The target is a trigger factor C-terminal domain-containing protein from a marine sediment metagenome.

Target sequence, possibly a single domain: MTLIVNGEKIEDSIIQQEAERLRPSYEQAFKDMDPKEREAQLLDWSRENVIERVLINQEAKKNDDPIPEAPRARPESSCESSAH

Starting antibody Fv, with heavy and light chains each numbered sequentially: VH: EVQLQQSGAELVKPGASVKLSCKASGYNFLTSYMYWVKQRPGQGPEWIGEIVPVFDERKFNEKFKSKATLTVDKSSSTAYIQLSSLTSEDSAVYYCSSSQDEPGPGRAMAYWGQGTTLTVSS VL: DVVMTQTPKFLLVSAGDRVTITCKASQSVYDRLAWYQQKPGQSPKLLIYYTDKRHTGVPDRFTGSGYGTDFTFTISAVQAEDLAVYFCQQYLGAPYTFGGGTKLEIK

Co-folded model of the target and the binder:
Amino acid sequence: MTLIVNGEKIEDSIIQQEAERLRPSYEQAFKDMDPKEREAQLLDWSRENVIERVLINQEAKKNDDPIPEAPRARPESSCESSAH
Amino acid sequence: EVQLQQSGAELVKPGASVKLSCKASGYNFLTSYMYWVKQRPGQGPEWIGEIVPVFDERKFNEKFKSKATLTVDKSSSTAYIQLSSLTSEDSAVYYCSSSQDEPGPGRAMAYWGQGTTLTVSS
Amino acid sequence: DVVMTQTPKFLLVSAGDRVTITCKASQSVYDRLAWYQQKPGQSPKLLIYYTDKRHTGVPDRFTGSGYGTDFTFTISAVQAEDLAVYFCQQYLGAPYTFGGGTKLEIK
């Protein structure tokens, strides 16, 4: 799976690292949830956190940039955003 | 229906501390951002900080980092802000606000409490 | 911190007029820009999120546009119940800063 933020490719390992950071609290809170659904939600949180961090870091490095899109971790419904 | 019910108005003396509450219902408290906002009369709102209940993670506006402490009670779906070392500059309406857990508004402040008026009088 | 400069501070208009409010961010916030309405004595209410998306129940006379640093909020035909203060807010990164507000009054 490839996440691209303003042309910057984000390694899956960075998303997985964030997921592992969030996992203990999330699985404790939702121990009775279907594990497949819970994992999908955890990955959505992880992607959103990574996207926010990347966007902030990109802006801090260059001050100003006309580049076009800011992706969303949970888009309205598209093939790319549904279950991986 | 979504509700954020805030505690009643407070009148306190300078130097004291106060703890304000925000009880949430009708939405997914654990997986939504809970925000706190200060608004003085005739001024724009100021974002104080946030807490994500499921992760117990906080971010603060640096202006308020030493003034405000944010906590939650997950079992009662209640968020708290404690304001310390109060001065007349802390007199304001304090709002809790929450993001929506579903796709759509994202981190925008979709739900708002009714506000708690804090008056610090000497 | 991203400074949100909102103009104008005050508008006095007639019912049916078109109102335009602008916000300028001191650095790009991409599309992470919201607009709120605060009627007298009430809490703020979310109108627009992600720059141009209306929140549930918001009439279609309220619209938003922009990207990056320059944002516009429009009321196409003002009604008496639109008397309020309007705020923009960026929510790309903490602190999620607000504009100073625009007070809208109707003759």

The structures and binding outcomes here are computed predictions, with no laboratory measurement behind them.

What happens with arginine in place of heavy Asp101 and phenylalanine in place of light Gly93? The aspartate has no steady target contact, and the glycine only grazes target Glu52 and Ile56. Predicted affinity increases, and this becomes the parent sequence. In a shifted pose, heavy Arg101 lies along target Asp44, Trp45 and Glu48 and hydrogen-bonds to the Asp44 backbone, while light Phe93 meets target Ile56 and Glu59. A positive charge probably suits this acidic helix and the ring adds buried surface, but their contributions cannot be separated.

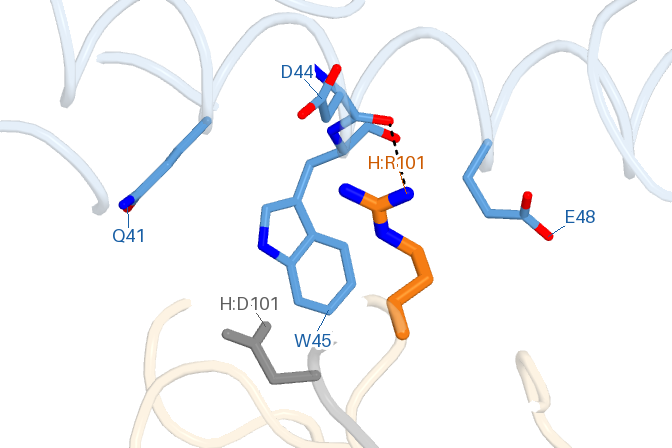
Arginine (orange) in place of heavy Asp101 (gray, from the old binder overlaid on the new pose), with target Gln41, Asp44, Trp45 and Glu48 in blue. These views use one predicted model apiece and draw its polar contacts as dashes; the description keeps to bonds found in a majority of the models.

How does the design fare with phenylalanine in place of heavy Glu57 and tryptophan in place of light Asp31? The glutamate forms a salt bridge with target Arg21, while the aspartate brushes target Ala73, Arg74 and Pro75. The pair is predicted to impair binding, so the parent sequence stays. Heavy Phe57 touches target Leu22, and light Trp31 reaches target Ile51, Leu55 and Glu80. The added packing may not repay the lost salt bridge, though either substitution could be responsible.

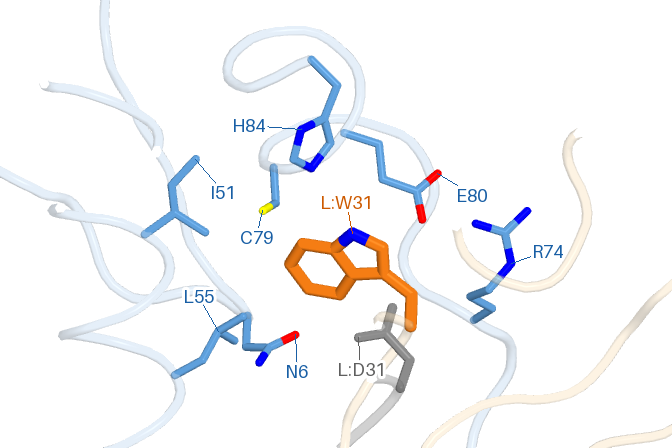
Tryptophan in place of light Asp31, with target Ile51, Leu55 and Glu80 among the residues drawn.

What about isoleucine in place of heavy Thr31, together with lysine in place of light Asp31? The threonine rests against target Tyr26 and Phe30, and the aspartate is barely in contact. This variant is predicted to bind more weakly and is set aside. Heavy Ile31 keeps those aromatic partners and adds target Gln41 and Trp45, while light Lys31 finds no steady partner. Heavy Val54 loses target Tyr26, so the larger isoleucine may disturb neighboring packing, although this step does not isolate it.

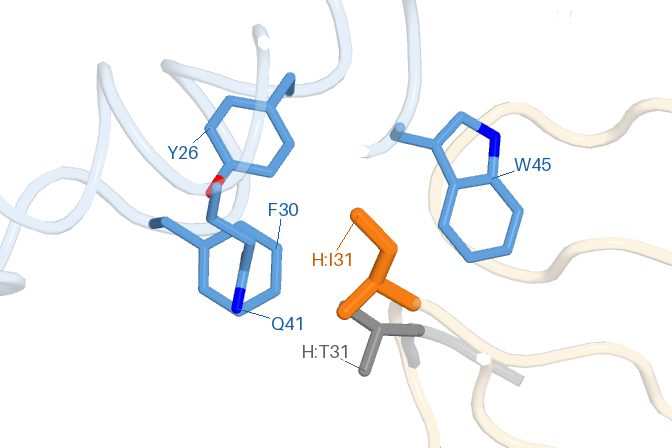
Isoleucine in place of heavy Thr31, beside target Tyr26, Phe30, Gln41 and Trp45.

What does proline in place of heavy Thr31 do on its own? The threonine, in CDR-H1, again starts against target Tyr26 and Phe30. Proline is predicted to improve binding and joins the parent sequence. The pose shifts, leaving heavy Pro31 against target Phe30 and Trp45. Its compact, nonpolar ring likely fits well among these aromatics, and its restricted backbone may steady the loop.

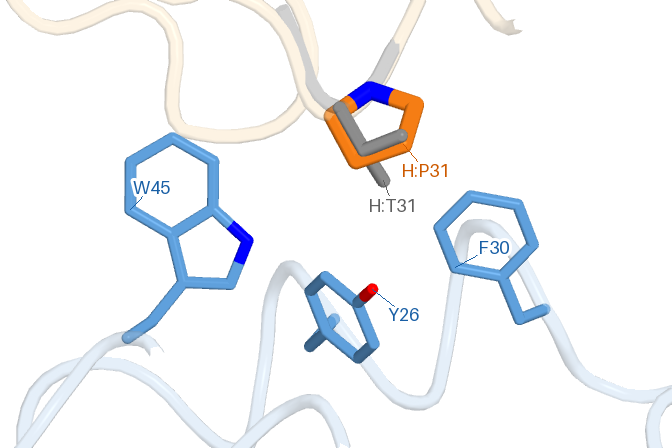
Proline in place of heavy Thr31, with the old binder overlaid on the new pose, near target Tyr26, Phe30 and Trp45.

What follows from glutamate in place of heavy Val52 and threonine in place of light Tyr30? The valine touches target Trp45; the tyrosine lies against target Leu55 and Glu59 and hydrogen-bonds to the Glu59 backbone. Predicted affinity decreases sharply, and neither substitution is kept. In an altered pose, heavy Glu52 still meets target Trp45, but heavy Tyr33 no longer does. Light Thr30 retains only its packing with target Glu59. Burying an acid beside an indole ring and removing a well-placed aromatic are both plausible costs.

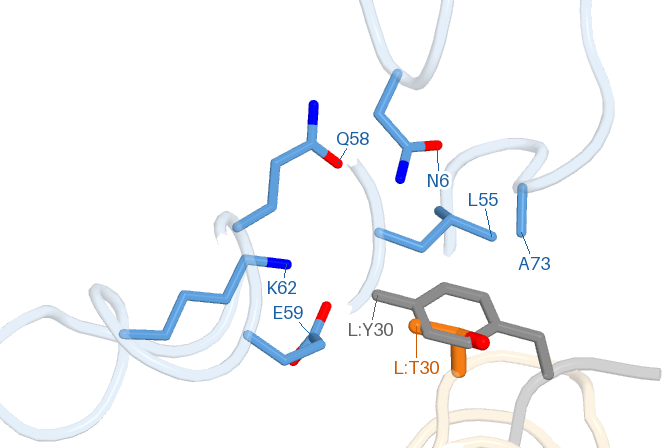
Threonine in place of light Tyr30, with target residues including Asn6, Leu55 and Glu59.

How does binding respond to proline in place of heavy Glu102 and lysine in place of light Asp31? The glutamate, in CDR-H3, sits near the like charge of target Asp44, and the aspartate now has no steady contact. The design is predicted to bind more tightly, and both substitutions enter the parent sequence. As the pose shifts, heavy Pro102 settles against target Asp44, Trp45 and Glu48, and heavy Arg101 gains a salt bridge with target Glu37. Relief of charge repulsion is a likely reason. Light Lys31 has no steady partner, and its share is unknown.

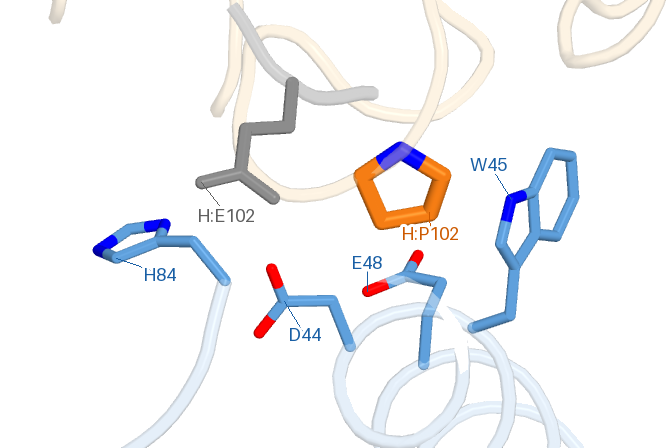
Proline in place of heavy Glu102, with the old binder overlaid on the new pose, near target Asp44, Trp45 and Glu48.

What is the effect of lysine in place of heavy Arg101? The arginine forms salt bridges with target Glu37 and Asp44 and lies against Gln41 and Trp45. Predicted affinity is essentially unchanged, and the parent sequence keeps arginine. Lysine preserves the packing with target Gln41 and Trp45 without the salt bridges. A long, positive side chain may therefore matter more than those particular pairings.

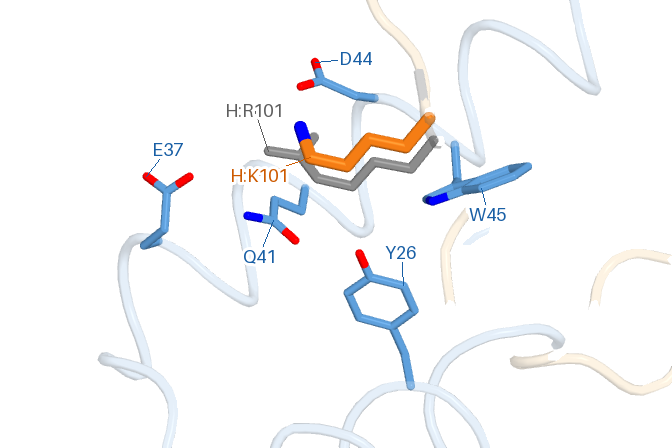
Lysine in place of heavy Arg101, near target Glu37, Gln41, Asp44 and Trp45.

What happens with glycine in place of light Ser28? The serine hydrogen-bonds through its backbone to target Glu59. Binding is predicted to stay about the same, so serine remains. Glycine makes the same bond, which suggests that the serine side chain adds little.

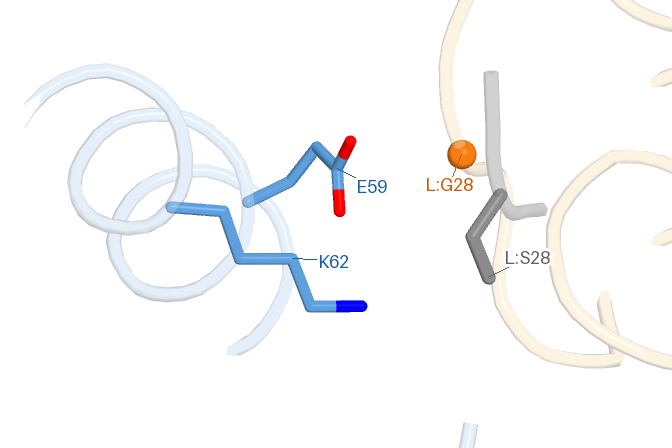
Glycine in place of light Ser28, near target Glu59 and Lys62.

What comes of tyrosine in place of heavy Phe55 and leucine in place of heavy Pro102? The phenylalanine nestles among target Leu22, Ser25, Tyr26 and Trp45, and the proline meets target Asp44, Trp45 and Glu48. Together they are predicted to diminish binding greatly, leaving the parent sequence as it is. Heavy Tyr55 loses target Ser25, and heavy Leu102 touches only target Asp44. The added hydroxyl may sit poorly in a largely nonpolar site, or CDR-H3 may need proline to hold its shape; this step cannot distinguish the two.

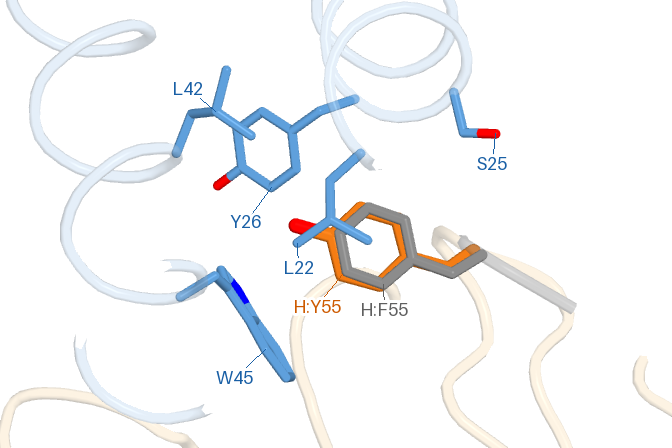
Tyrosine in place of heavy Phe55, among target Leu22, Ser25, Tyr26, Leu42 and Trp45.

How does the interface take glycine in place of heavy Leu30? The leucine's only partner is target Phe30. Predicted affinity decreases steeply, so leucine is retained. Glycine makes no steady contact, and CDR-H3 also loosens: heavy Pro102 leaves target Trp45 and heavy Pro103 leaves target Asp44. The leucine probably anchors this edge of the interface, and glycine's flexibility may add to the cost.

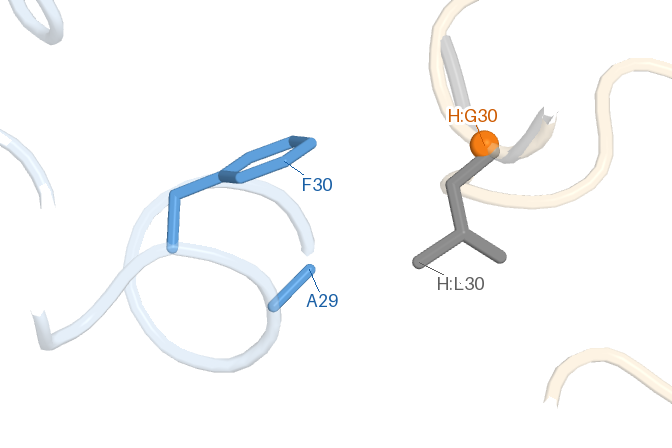
Glycine in place of heavy Leu30, beside target Ala29 and Phe30.

What does alanine in place of heavy Ser32 do? The serine only skims target Trp45. Predicted binding holds roughly level, and the parent sequence is unchanged. Alanine makes the same glancing contact, so the hydroxyl appears dispensable.

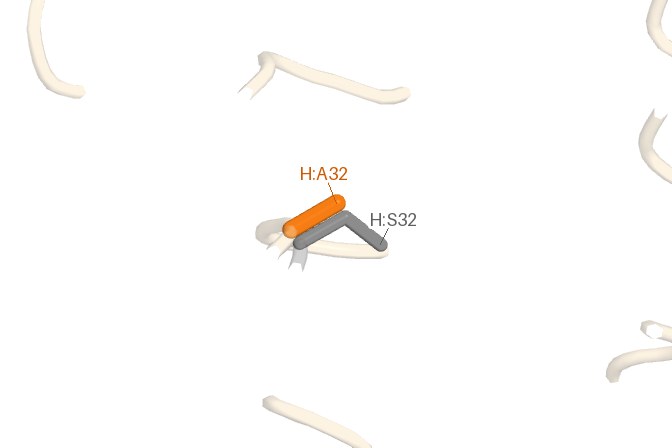
Alanine in place of heavy Ser32, with no target residue close enough to be drawn.

What about isoleucine in place of heavy Val54? The valine, in CDR-H2, leans on target Tyr26. The substitution is predicted to impair binding and is dropped. Isoleucine keeps that contact and extends to target Ala29 and Phe30, while heavy Arg101 loses target Gln41 and its salt bridges. The extra bulk may nudge the binder out of its preferred fit, but the local contacts alone do not explain the result.

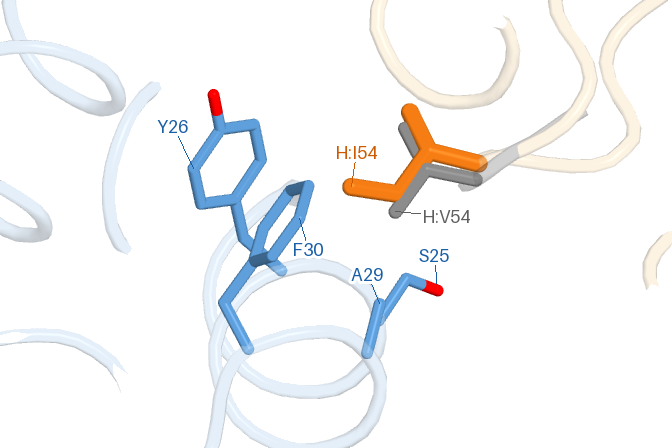
Isoleucine in place of heavy Val54, near target Ser25, Tyr26, Ala29 and Phe30.

What changes with lysine in place of light Arg32? The arginine forms salt bridges with target Glu48 and Glu52. The variant is predicted to bind more weakly, so arginine stays. The pose moves, and lysine merely grazes target Leu55. Unlike at heavy position 101, charge alone seems insufficient: arginine's longer reach and broad guanidinium group are probably what let it span these glutamates.

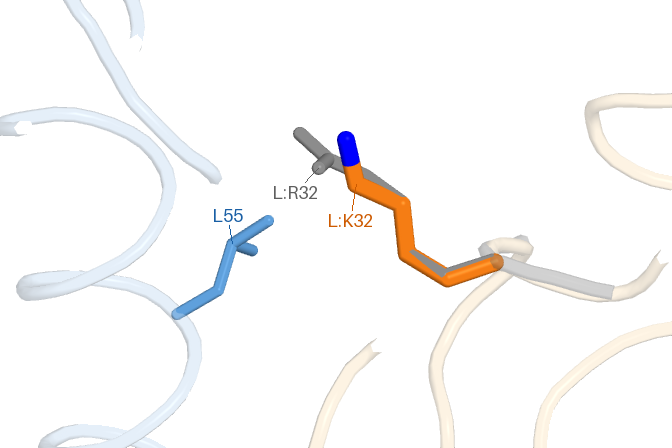
Lysine in place of light Arg32, with the old binder overlaid on the new pose, near target Leu55.

How do tyrosine in place of heavy Arg101 and histidine in place of light Ser28 fare? The arginine pairs with target Glu37 and Asp44 and touches Gln41 and Trp45; the serine's backbone bonds to target Glu59. Predicted affinity decreases, and the parent sequence stands. Heavy Tyr101 lies against target Asp44, Trp45 and Glu48, with hydrogen bonds involving backbone atoms. Light His28 touches target Glu59, but both it and light Tyr30 lack the earlier hydrogen bonds to that residue. Those losses or the missing positive charge could be responsible.

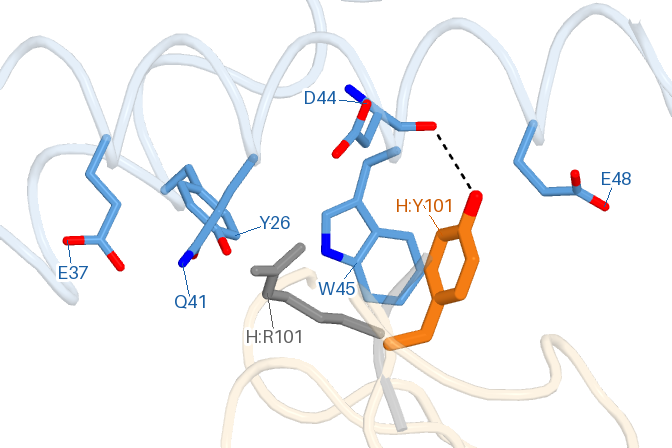
Tyrosine in place of heavy Arg101, near target Glu37, Gln41, Asp44, Trp45 and Glu48.

What results from tyrosine in place of heavy Pro31 and arginine in place of light Leu92? The proline now contacts target Tyr26 and Phe30, and the leucine contacts target Leu55 and Ile56. The combination is predicted to impair binding severely and is not carried forward. In a shifted pose, heavy Tyr31 meets target Gln41 and Trp45 instead, and light Arg92 keeps only target Leu55. A bulky ring in a tight site and a charge on a hydrophobic patch could each contribute.

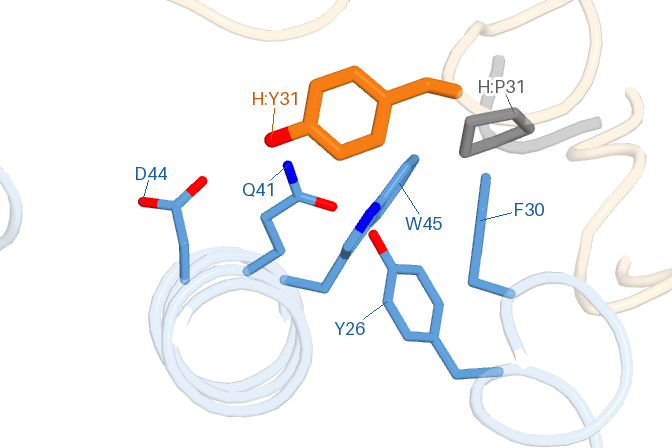
Tyrosine in place of heavy Pro31, among target Tyr26, Phe30, Gln41, Asp44 and Trp45.

The best design carries heavy Pro31, Arg101 and Pro102 with light Lys31 and Phe93. It has a confidently modelled interface and is predicted to bind far more tightly than the starting design.

Its sequence: VH: EVQLQQSGAELVKPGASVKLSCKASGYNFLPSYMYWVKQRPGQGPEWIGEIVPVFDERKFNEKFKSKATLTVDKSSSTAYIQLSSLTSEDSAVYYCSSSQRPPGPGRAMAYWGQGTTLTVSS VL: DVVMTQTPKFLLVSAGDRVTITCKASQSVYKRLAWYQQKPGQSPKLLIYYTDKRHTGVPDRFTGSGYGTDFTFTISAVQAEDLAVYFCQQYLFAPYTFGGGTKLEIK

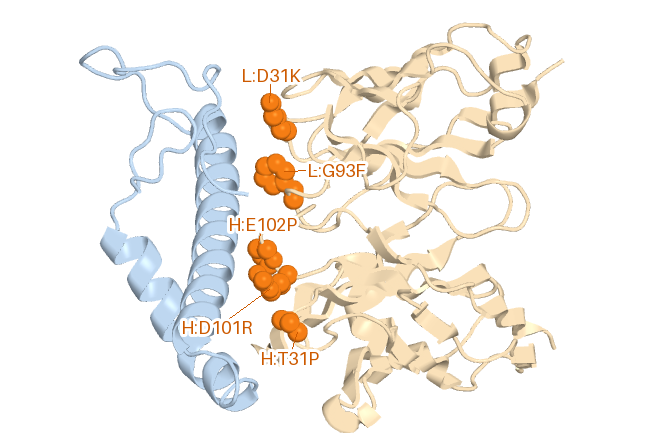
The final complex, with the target in pale blue, the binder in pale orange and side chains that differ from the start as orange spheres.

For this target, the predictions favor snug, mostly nonpolar packing around its Leu22, Tyr26, Phe30 and Trp45. Heavy Leu30, Pro31 and Val54 have the clearest support, with heavy Tyr33, Val52 and Phe55 completing the patch. Nearby, heavy Glu57 pairs with target Arg21.

Along the acidic stretch from target Glu37 to Glu52, they favor positive charge: arginine or lysine at heavy 101 and arginine specifically at light 32, with heavy Arg107 also meeting target Glu52. Heavy Pro102 and Pro103 supply uncharged packing at target Asp44. Around target Leu55, Ile56 and Glu59, the favored designs place aromatic or hydrophobic side chains at light 30, 92 and 93, although these positions were only varied alongside others. Light 28 and heavy 32 tolerate the smaller residues tried.

The predictions argue against stripping the side chain from heavy Leu30 or enlarging heavy Val54. Less directly, they discourage acids at heavy 101 and 102, bulky residues at heavy 31, and charges on the hydrophobic patches. Extra contacts at one position are a poor guide unless the rest of the interface holds its place.